# Design review: a minibinder against a Paramecium UBC core domain

The target was a UBC core domain-containing protein from Paramecium sonneborni.

Target sequence: MQNQKIKILSNTAAQPQQNKIKILPDIKVDQDRQPFFSSLLDETLMTILTNGNKYNLFAYMDKDVVIEQFWNFEFEGQNVFKGKKISGVLKFQPDHPARPPKFYFNPVQSNGQVDQVIQHENIYGDHSLCIPMLNDQVWNQSNIPYDILQAIEHIFANPNWVEGSDAPANPIFSSKSEQEKKQIQLKQAKFLPDFKLNSE

Starting design: DSYGIMFNVSRNKEKNEIIIRNFIPYEGKEYILDNYLSKKGKIDAEVDSDVSEEFKQLLGQYVHEKEEFLRKKFLPFLQ

Modelled complex:
């Protein structure tokens, strides 16, 4: 409500800097792979924009190509988490697409409680996502990142644990009744911020 | 000495423009600097709050330094 937008004029008389803008902490990058990751990011951003523009995807913009290998991703939860912001970090390995990326959900923050893992059938205790698409043994190198973003969003509507083939990512949570799961997740959802598209 | 600025990209379909939202930390706060890129390549910039004259000058320098990069990278998104 109180956002006043102030016009910024391009400063054509560029002085050698007052480098007072602190940008970000160190991020390790594979220099030889940066053109690939830059192209991968461009394709993914275009796909988001042409497919409903329903995700917040964040990367880093700089002369240093470190910004295109790790992506912050935000989306709206579903079911119990409807209206709430779910977020995490997609980390690409330097040899991608030979190996899938890894995705780590941000922890839930609550009053008096720190760093709780989102309780979910597909989320490990270390916050990482467990779905077949991202398993090294079954990863398909033709998958594009947008497929991964959709798969991440989709698990909140349709948990997709493979019955009988692997240990569950969260076996204690997975063994609970649907009503118990719902109540556990409702308690976590209460402390999540509302989801908003950053363009809004 | 160069660091990345976190950004998000969106489209305003009504104006047919790309919005590049930059998240700029300065003196313990985070500011949102939006670049509005039109199909003709014009870039306007706005920050989400009143800021000091010193910070305005730094933001203006940032916008100037990034203008050609933003056009080259994002103008194709408008086709």
């Amino acid at each position: 409500m109180q956002n006043q937008k102030i016009k910024i004029l391009s400063n054509t008389a560029a002085q050698p800097q007052q480098n007072k803008i602190k940008i970000l902490p160190d991020i390790k990058v594979d220099q030889d792979r940066q053109p690939f990751f830059s192209s991968l990011l461009d394709e993914t951003l275009m796909t988001i924009l042409t497919n409903g523009n329903k995700y917040n995807l964040f990367a880093y913009m700089d002369k240093d190509v470190v910004i295109e290998q790790f992506w912050n991703f935000e989306f709206e939860g579903q079911n119990v988490f409807k209206g709430k912001k779910i977020s995490g970090v997609l980390k690409f390995q330097p040899d991608h697409p030979a190996r899938p990326p890894k995705f780590y959900f941000n922890p839930v923050q609550s009053n008096g409680q720190v760093d709780q893992v989102i309780q979910h059938e597909n989320i490990y205790g270390d916050h990482s996502l467990c779905i077949p698409m991202l398993n090294d043994q079954v990863w398909n190198q033709s998958n594009i990142p947008y497929d991964i973003l959709q798969a991440i969003e989709h698990i909140f509507a349709n948990p997709n644990w493979v019955e009988g083939s692997d240990a569950p990512a969260n076996p204690i949570f997975s063994s609970k009744s649907e009503q118990e799961k719902k109540q556990i997740q409702l308690k976590q959802a209460k402390f999540l911020p509302d989801f908003k598209l950053n363009s809004e | 000495d160069s660091y990345g600025i976190m950004f998000n990209v969106s489209r305003n379909k009504e104006k047919n423009e790309i919005i590049i939202r930059n998240f700029i930390p300065y003196e313990g706060k985070e500011y949102i600097l939006d670049n509005y890129l039109s199909k003709k390549g014009k870039i306007d910039a706005e920050v989400d709050s009143d800021v000091s004259e010193e910070f305005k000058q730094l933001l203006g320098q940032y916008v100037h330094e990034k203008e050609e990069f933003l056009r080259k990278k994002f103008l194709p998104f408008l086709q």

The starting design, a 79-residue minibinder, laid its first strand along the target's L57–M61 strand. Its helix reached the target's D42, L45, M46 and L49, while its fourth strand paired with the target's N-terminal tail. All structures and binding effects here were computed, not measured. Each step mutated the template, meaning the best design so far.

## Step 1: D48N

Binder loop residue D48 only grazed the target's N3 and Q4. Against the target, the D48N variant was predicted to perform far better than the starting design, and it became the template.

N48 still just brushed Q4. Elsewhere, binder Q61 gained packing on target Q17, while binder Y36 lost its hydrogen bond to target K5 and binder E46 left target I6. These shifts did not explain so large a gain.

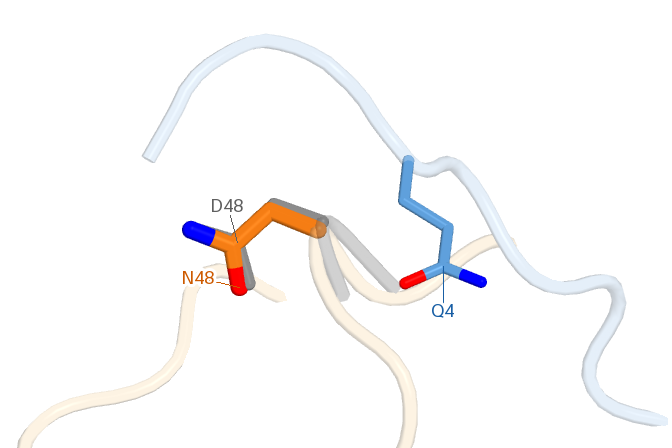
D48N beside target Q4, with the old side chain gray, the new one orange and target residues blue. Throughout, dashed lines are the polar contacts of just the one model drawn; only those that persist from model to model count as bonds in the text.

## Step 2: V9A, G60A, E65Q and F77M

Binder V9, in the first strand, rested on target L45. In the helix, G60 made a backbone hydrogen bond with target N11, E65 hydrogen-bonded to target Q18, and F77 covered the target's D42, L45, M46 and L49. With these mutations, the binder was expected to bind much less tightly, and the template stood.

No reliable pose emerged. Thinner packing around target L45 was a plausible cause, though no mutation was tested alone.

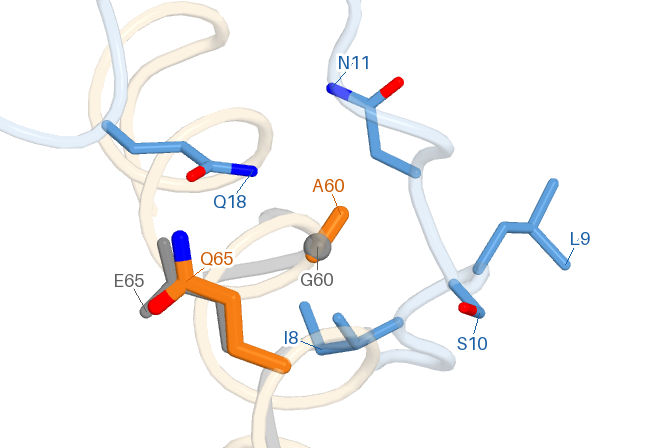
G60A and E65Q overlaid on the template's pose, near target N11 and Q18.

## Step 3: D50E

Binder loop residue D50 made only glancing contact with target Q4 and I6. In silico, D50E lowered affinity sharply and was dropped.

The variant could not be placed with confidence. The mutation kept the charge and added one methylene, and the contacts offered no explanation.

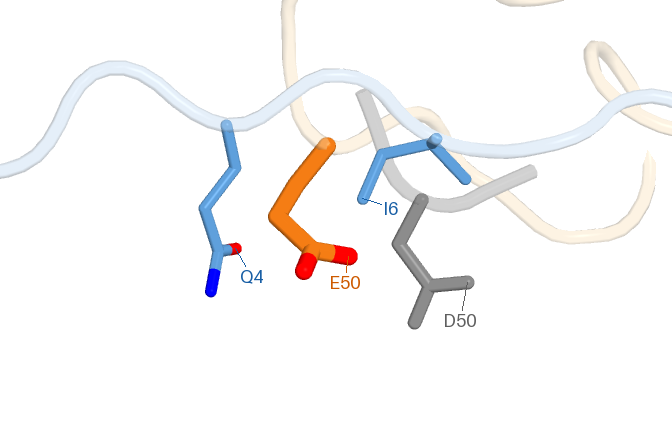
D50E near target Q4 and I6.

## Step 4: H64Y

In the binder's helix, H64 hydrogen-bonded to target S10 and lay against N11 and T12. The predicted effect of H64Y on affinity was detrimental, so the template was unchanged.

Y64 kept the packing but not the hydrogen bond. Binder K73 gained a salt bridge with target E68, but binder P25, L58 and Q61 lost contacts with the tail. In this pose, the larger ring may have fitted the tail less well.

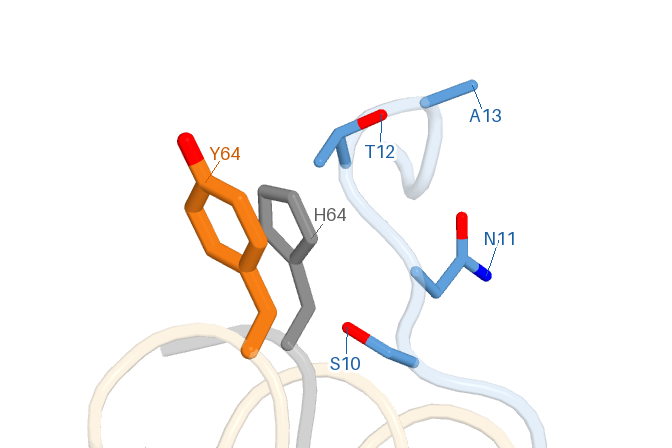
H64Y beside target S10, N11 and T12.

## Step 5: Y3R

Binder Y3, in the opening loop, sat against target Y60 and F70. The Y3R variant was computed to be a much weaker binder than the template and was set aside.

Its placement was uncertain. A flexible, charged side chain was probably a poor substitute for a ring among aromatic neighbors.

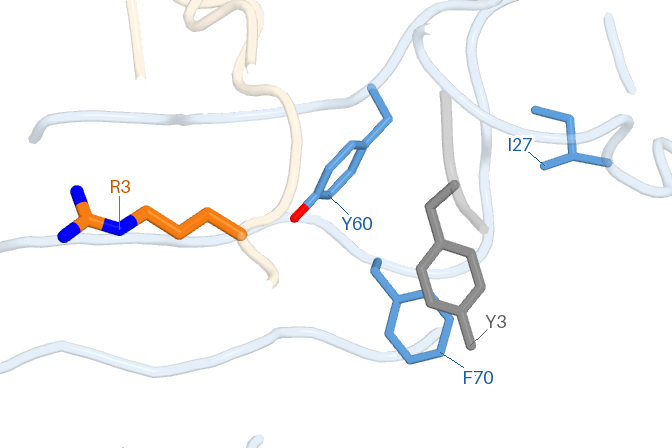
Y3R overlaid on the template's pose, near target I27, Y60 and F70.

## Step 6: M6V, N8A, S10W and F23Y

Binder M6, N8 and F23 all leaned on target F58, with M6 also reaching Y60. N8 hydrogen-bonded to the target's L57 backbone and N198, while binder S10 skimmed target L49 and S199. Carrying these strand mutations, the binder was predicted to attach far less firmly, and none was kept.

The model found no dependable pose. Alanine cannot make side-chain hydrogen bonds and valine has less reach than methionine, but the causes could not be separated.

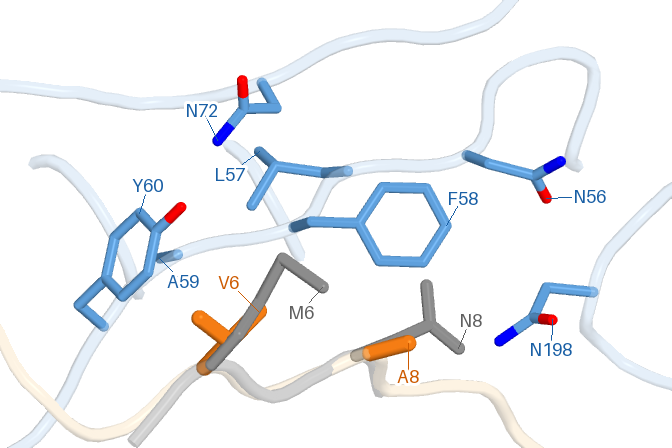
M6V and N8A overlaid on the template's pose, near target L57, F58, Y60 and N198.

## Step 7: I5M

Binder I5, in the first strand, paired through its backbone with target M61. The I5M variant performed far worse than the template in the prediction and was discarded.

No convincing complex formed. Methionine can make the same backbone bond, so losing a β-branched, strand-favoring side chain may have mattered.

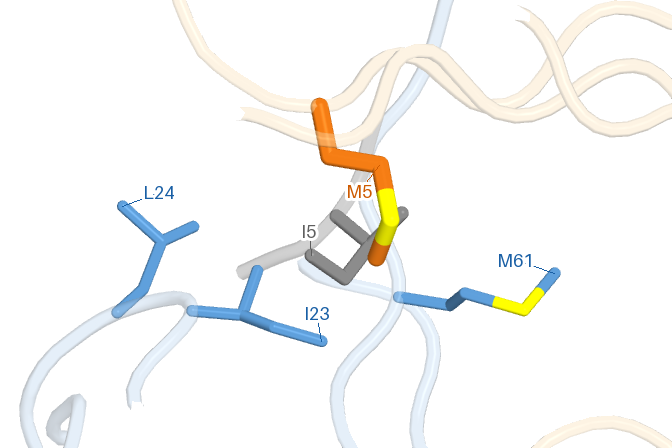
I5M overlaid on the template's pose, near target I23, L24 and M61.

## Step 8: K73L

From the binder's helix, K73 formed a salt bridge with target D42 and a hydrogen bond with S38. With K73L, binding was expected to be much weaker, and lysine stayed.

The pose became unreliable. Leucine can make neither interaction, suggesting that this acidic spot needed a positive partner.

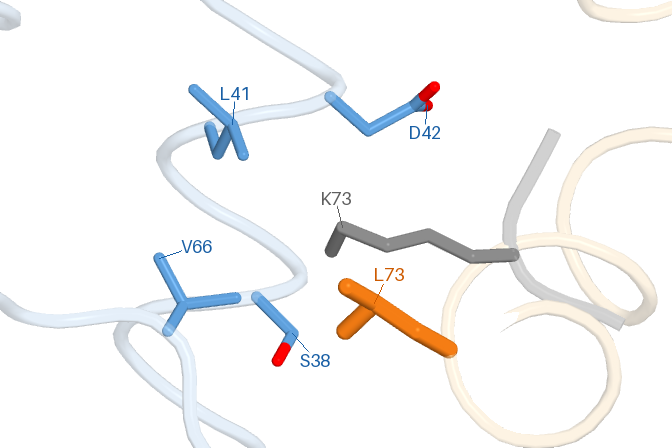
K73L near target S38, L41, D42 and V66.

## Step 9: Y3K, N8D, L58I and F77I

Binder Y3 touched target Y60 and F70, and binder N8 bonded to target L57 and N198. In the helix, L58 met target K20 and I21, and F77 covered the patch around target L45. In silico, these mutations greatly reduced affinity, and the template was retained.

No pose could be trusted. Y3K echoed Y3R in trading a ring for a charge, although any of the mutations could have contributed.

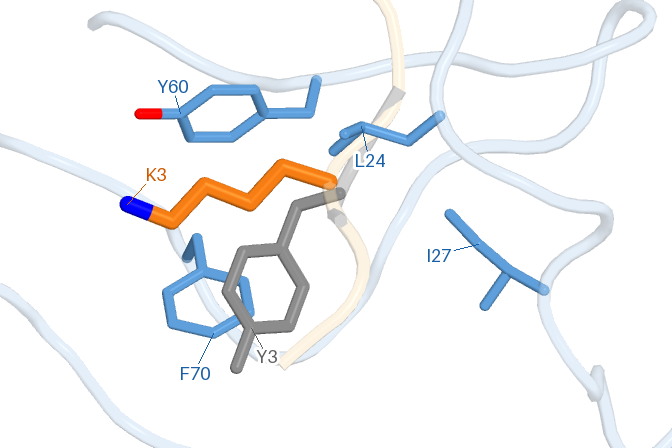
Y3K near target L24, I27, Y60 and F70.

## Step 10: F7I, N8D, H64P and E65D

Binder F7 paired with target A59 and packed against L41, Y60 and M61. Binder N8, H64 and E65 hydrogen-bonded to the target's L57, S10 and Q18, respectively. The modelled effect on affinity was strongly detrimental, and the set was rejected.

The binder had no clear placement. Proline disrupts helices and aspartate lacks asparagine's hydrogen-bond donor, both possible but unisolated causes.

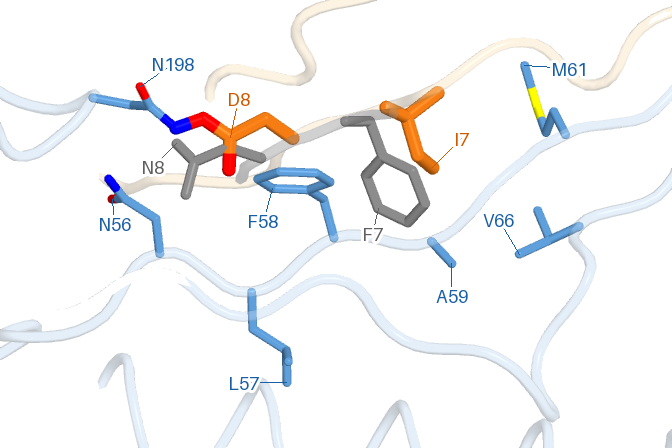
F7I and N8D near target L57, F58, A59, M61 and N198.

## Step 11: L33F

Binder L33, in the third strand, rested against target I8. The L33F variant was predicted to be by far the weaker binder and went no further.

The complex was not confidently modelled. The ring may have crowded the tail or the binder's own fold.

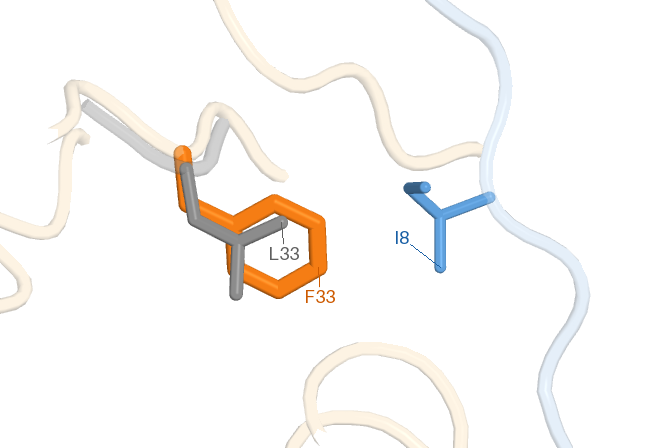
L33F beside target I8.

## Step 12: R21E, N48D, E68K and F69Y

Binder R21, in the second strand, hydrogen-bonded to the backbone of target N198, and binder N48 grazed target Q4. In the helix, E68 had no persistent contact and F69 lay on target M61 and D64. Carrying these mutations, the binder was expected to hold far less firmly, so the template remained.

No credible pose was found. N48D undid the gain-making mutation of step 1, and glutamate cannot donate arginine's hydrogen bond, so either may have contributed.

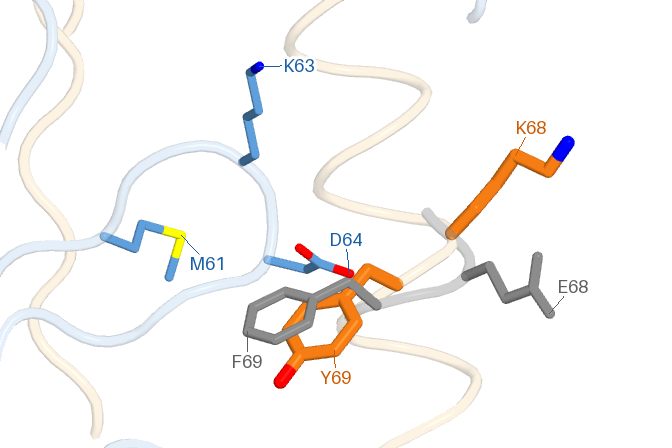
F69Y and E68K overlaid on the template's pose, near target M61, K63 and D64.

## Step 13: N35F, E46R, H64Y and K73R

Binder N35, in the third strand, had no lasting target contact, while E46, in the fourth, formed a salt bridge with target K7. Binder H64 bonded to target S10, and binder K73 to target S38 and D42. The variant was predicted to outperform the template and replaced it.

The pose shifted, and the backbone pairing with the target's I8, I6 and Q4 disappeared. Binder R73 formed salt bridges with target D42 and E68, and binder L70 settled on target M61. F35 made no steady contact, R46 packed on target K7 and L9 despite lysine's like charge, and Y64 only brushed target N3.

Arginine's broad charged group plausibly suited the acidic pair, but no mutation could take sole credit. H64Y, unfavorable alone, was carried along in this different setting.

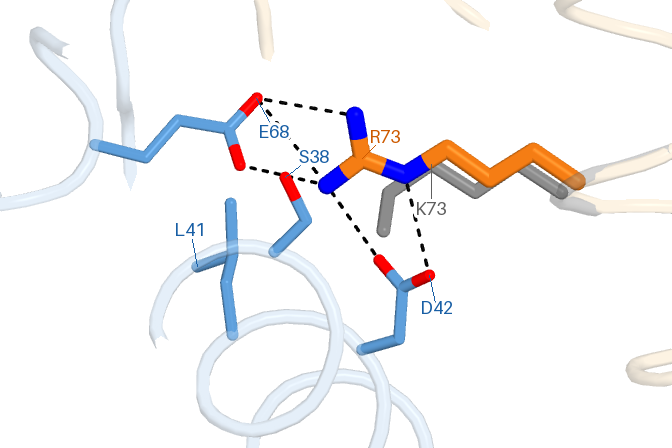
K73R, with the old binder overlaid on the new pose, near target S38, D42 and E68.

## Step 14: I18L

Binder I18, in the second strand, lightly touched target L49. With I18L, the binder was expected to bind more tightly, and this became the template.

L18 made the same marginal contact, leaving the gain unexplained. Leucine's shape may have fitted the local packing better.

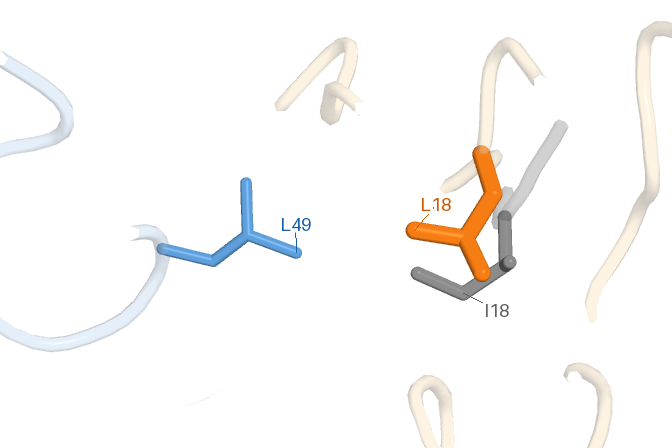
I18L beside target L49.

## Step 15: L18E

Binder L18 sat at the edge of target L49. In silico, L18E lowered affinity steeply, and leucine was kept.

The variant lacked a reliable pose. A charge probably suited this hydrophobic setting poorly, whether at the interface or within the binder.

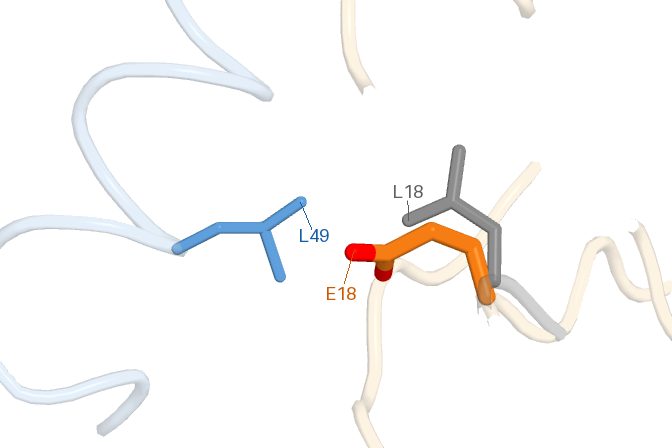
L18E overlaid on the template's pose, near target L49.

## The resulting design

The best design came from step 14 and carried I18L, N35F, E46R, D48N, H64Y and K73R. It was predicted to bind far better than the starting design, with a confidently modelled interface.

Final sequence: DSYGIMFNVSRNKEKNELIIRNFIPYEGKEYILDFYLSKKGKIDARVNSDVSEEFKQLLGQYVYEKEEFLRKRFLPFLQ

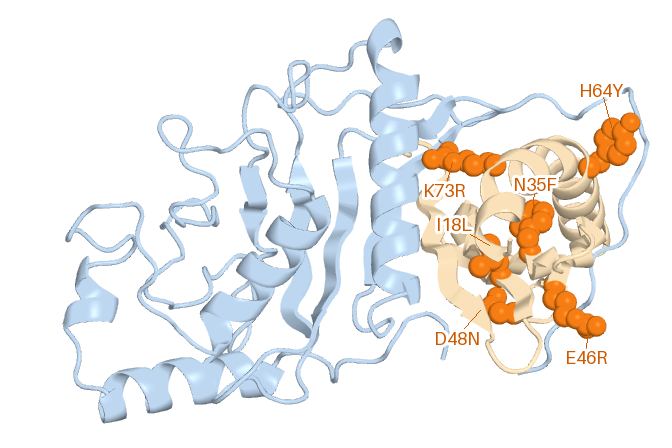
The final complex, with the target pale blue, the binder pale orange and side chains that differ from the start as orange spheres.

## What this target wants

The predictions favored a binder strand paired with target A59 and M61, with β-branched I5 and aromatic Y3 alongside. Binder M6, F7 and F23 supplied hydrophobic cover around target F58 and Y60, while N8 and R21 supplied hydrogen bonds around target L57 and N198. Binder V9 and F77 covered the patch around target L45, and F69 and L70 met target M61. Apart from I5 and Y3, these residues were changed only in groups or not at all, so their individual importance remained uncertain.

The models also favored a positive side chain at binder position 73 facing target D42 and E68, leucine at 18 and asparagine over aspartate at 48. Backbone pairing with the target's tail appeared dispensable. They argued against arginine at binder position 3, methionine at 5, glutamate at 18 or 50, phenylalanine at 33 and leucine at 73.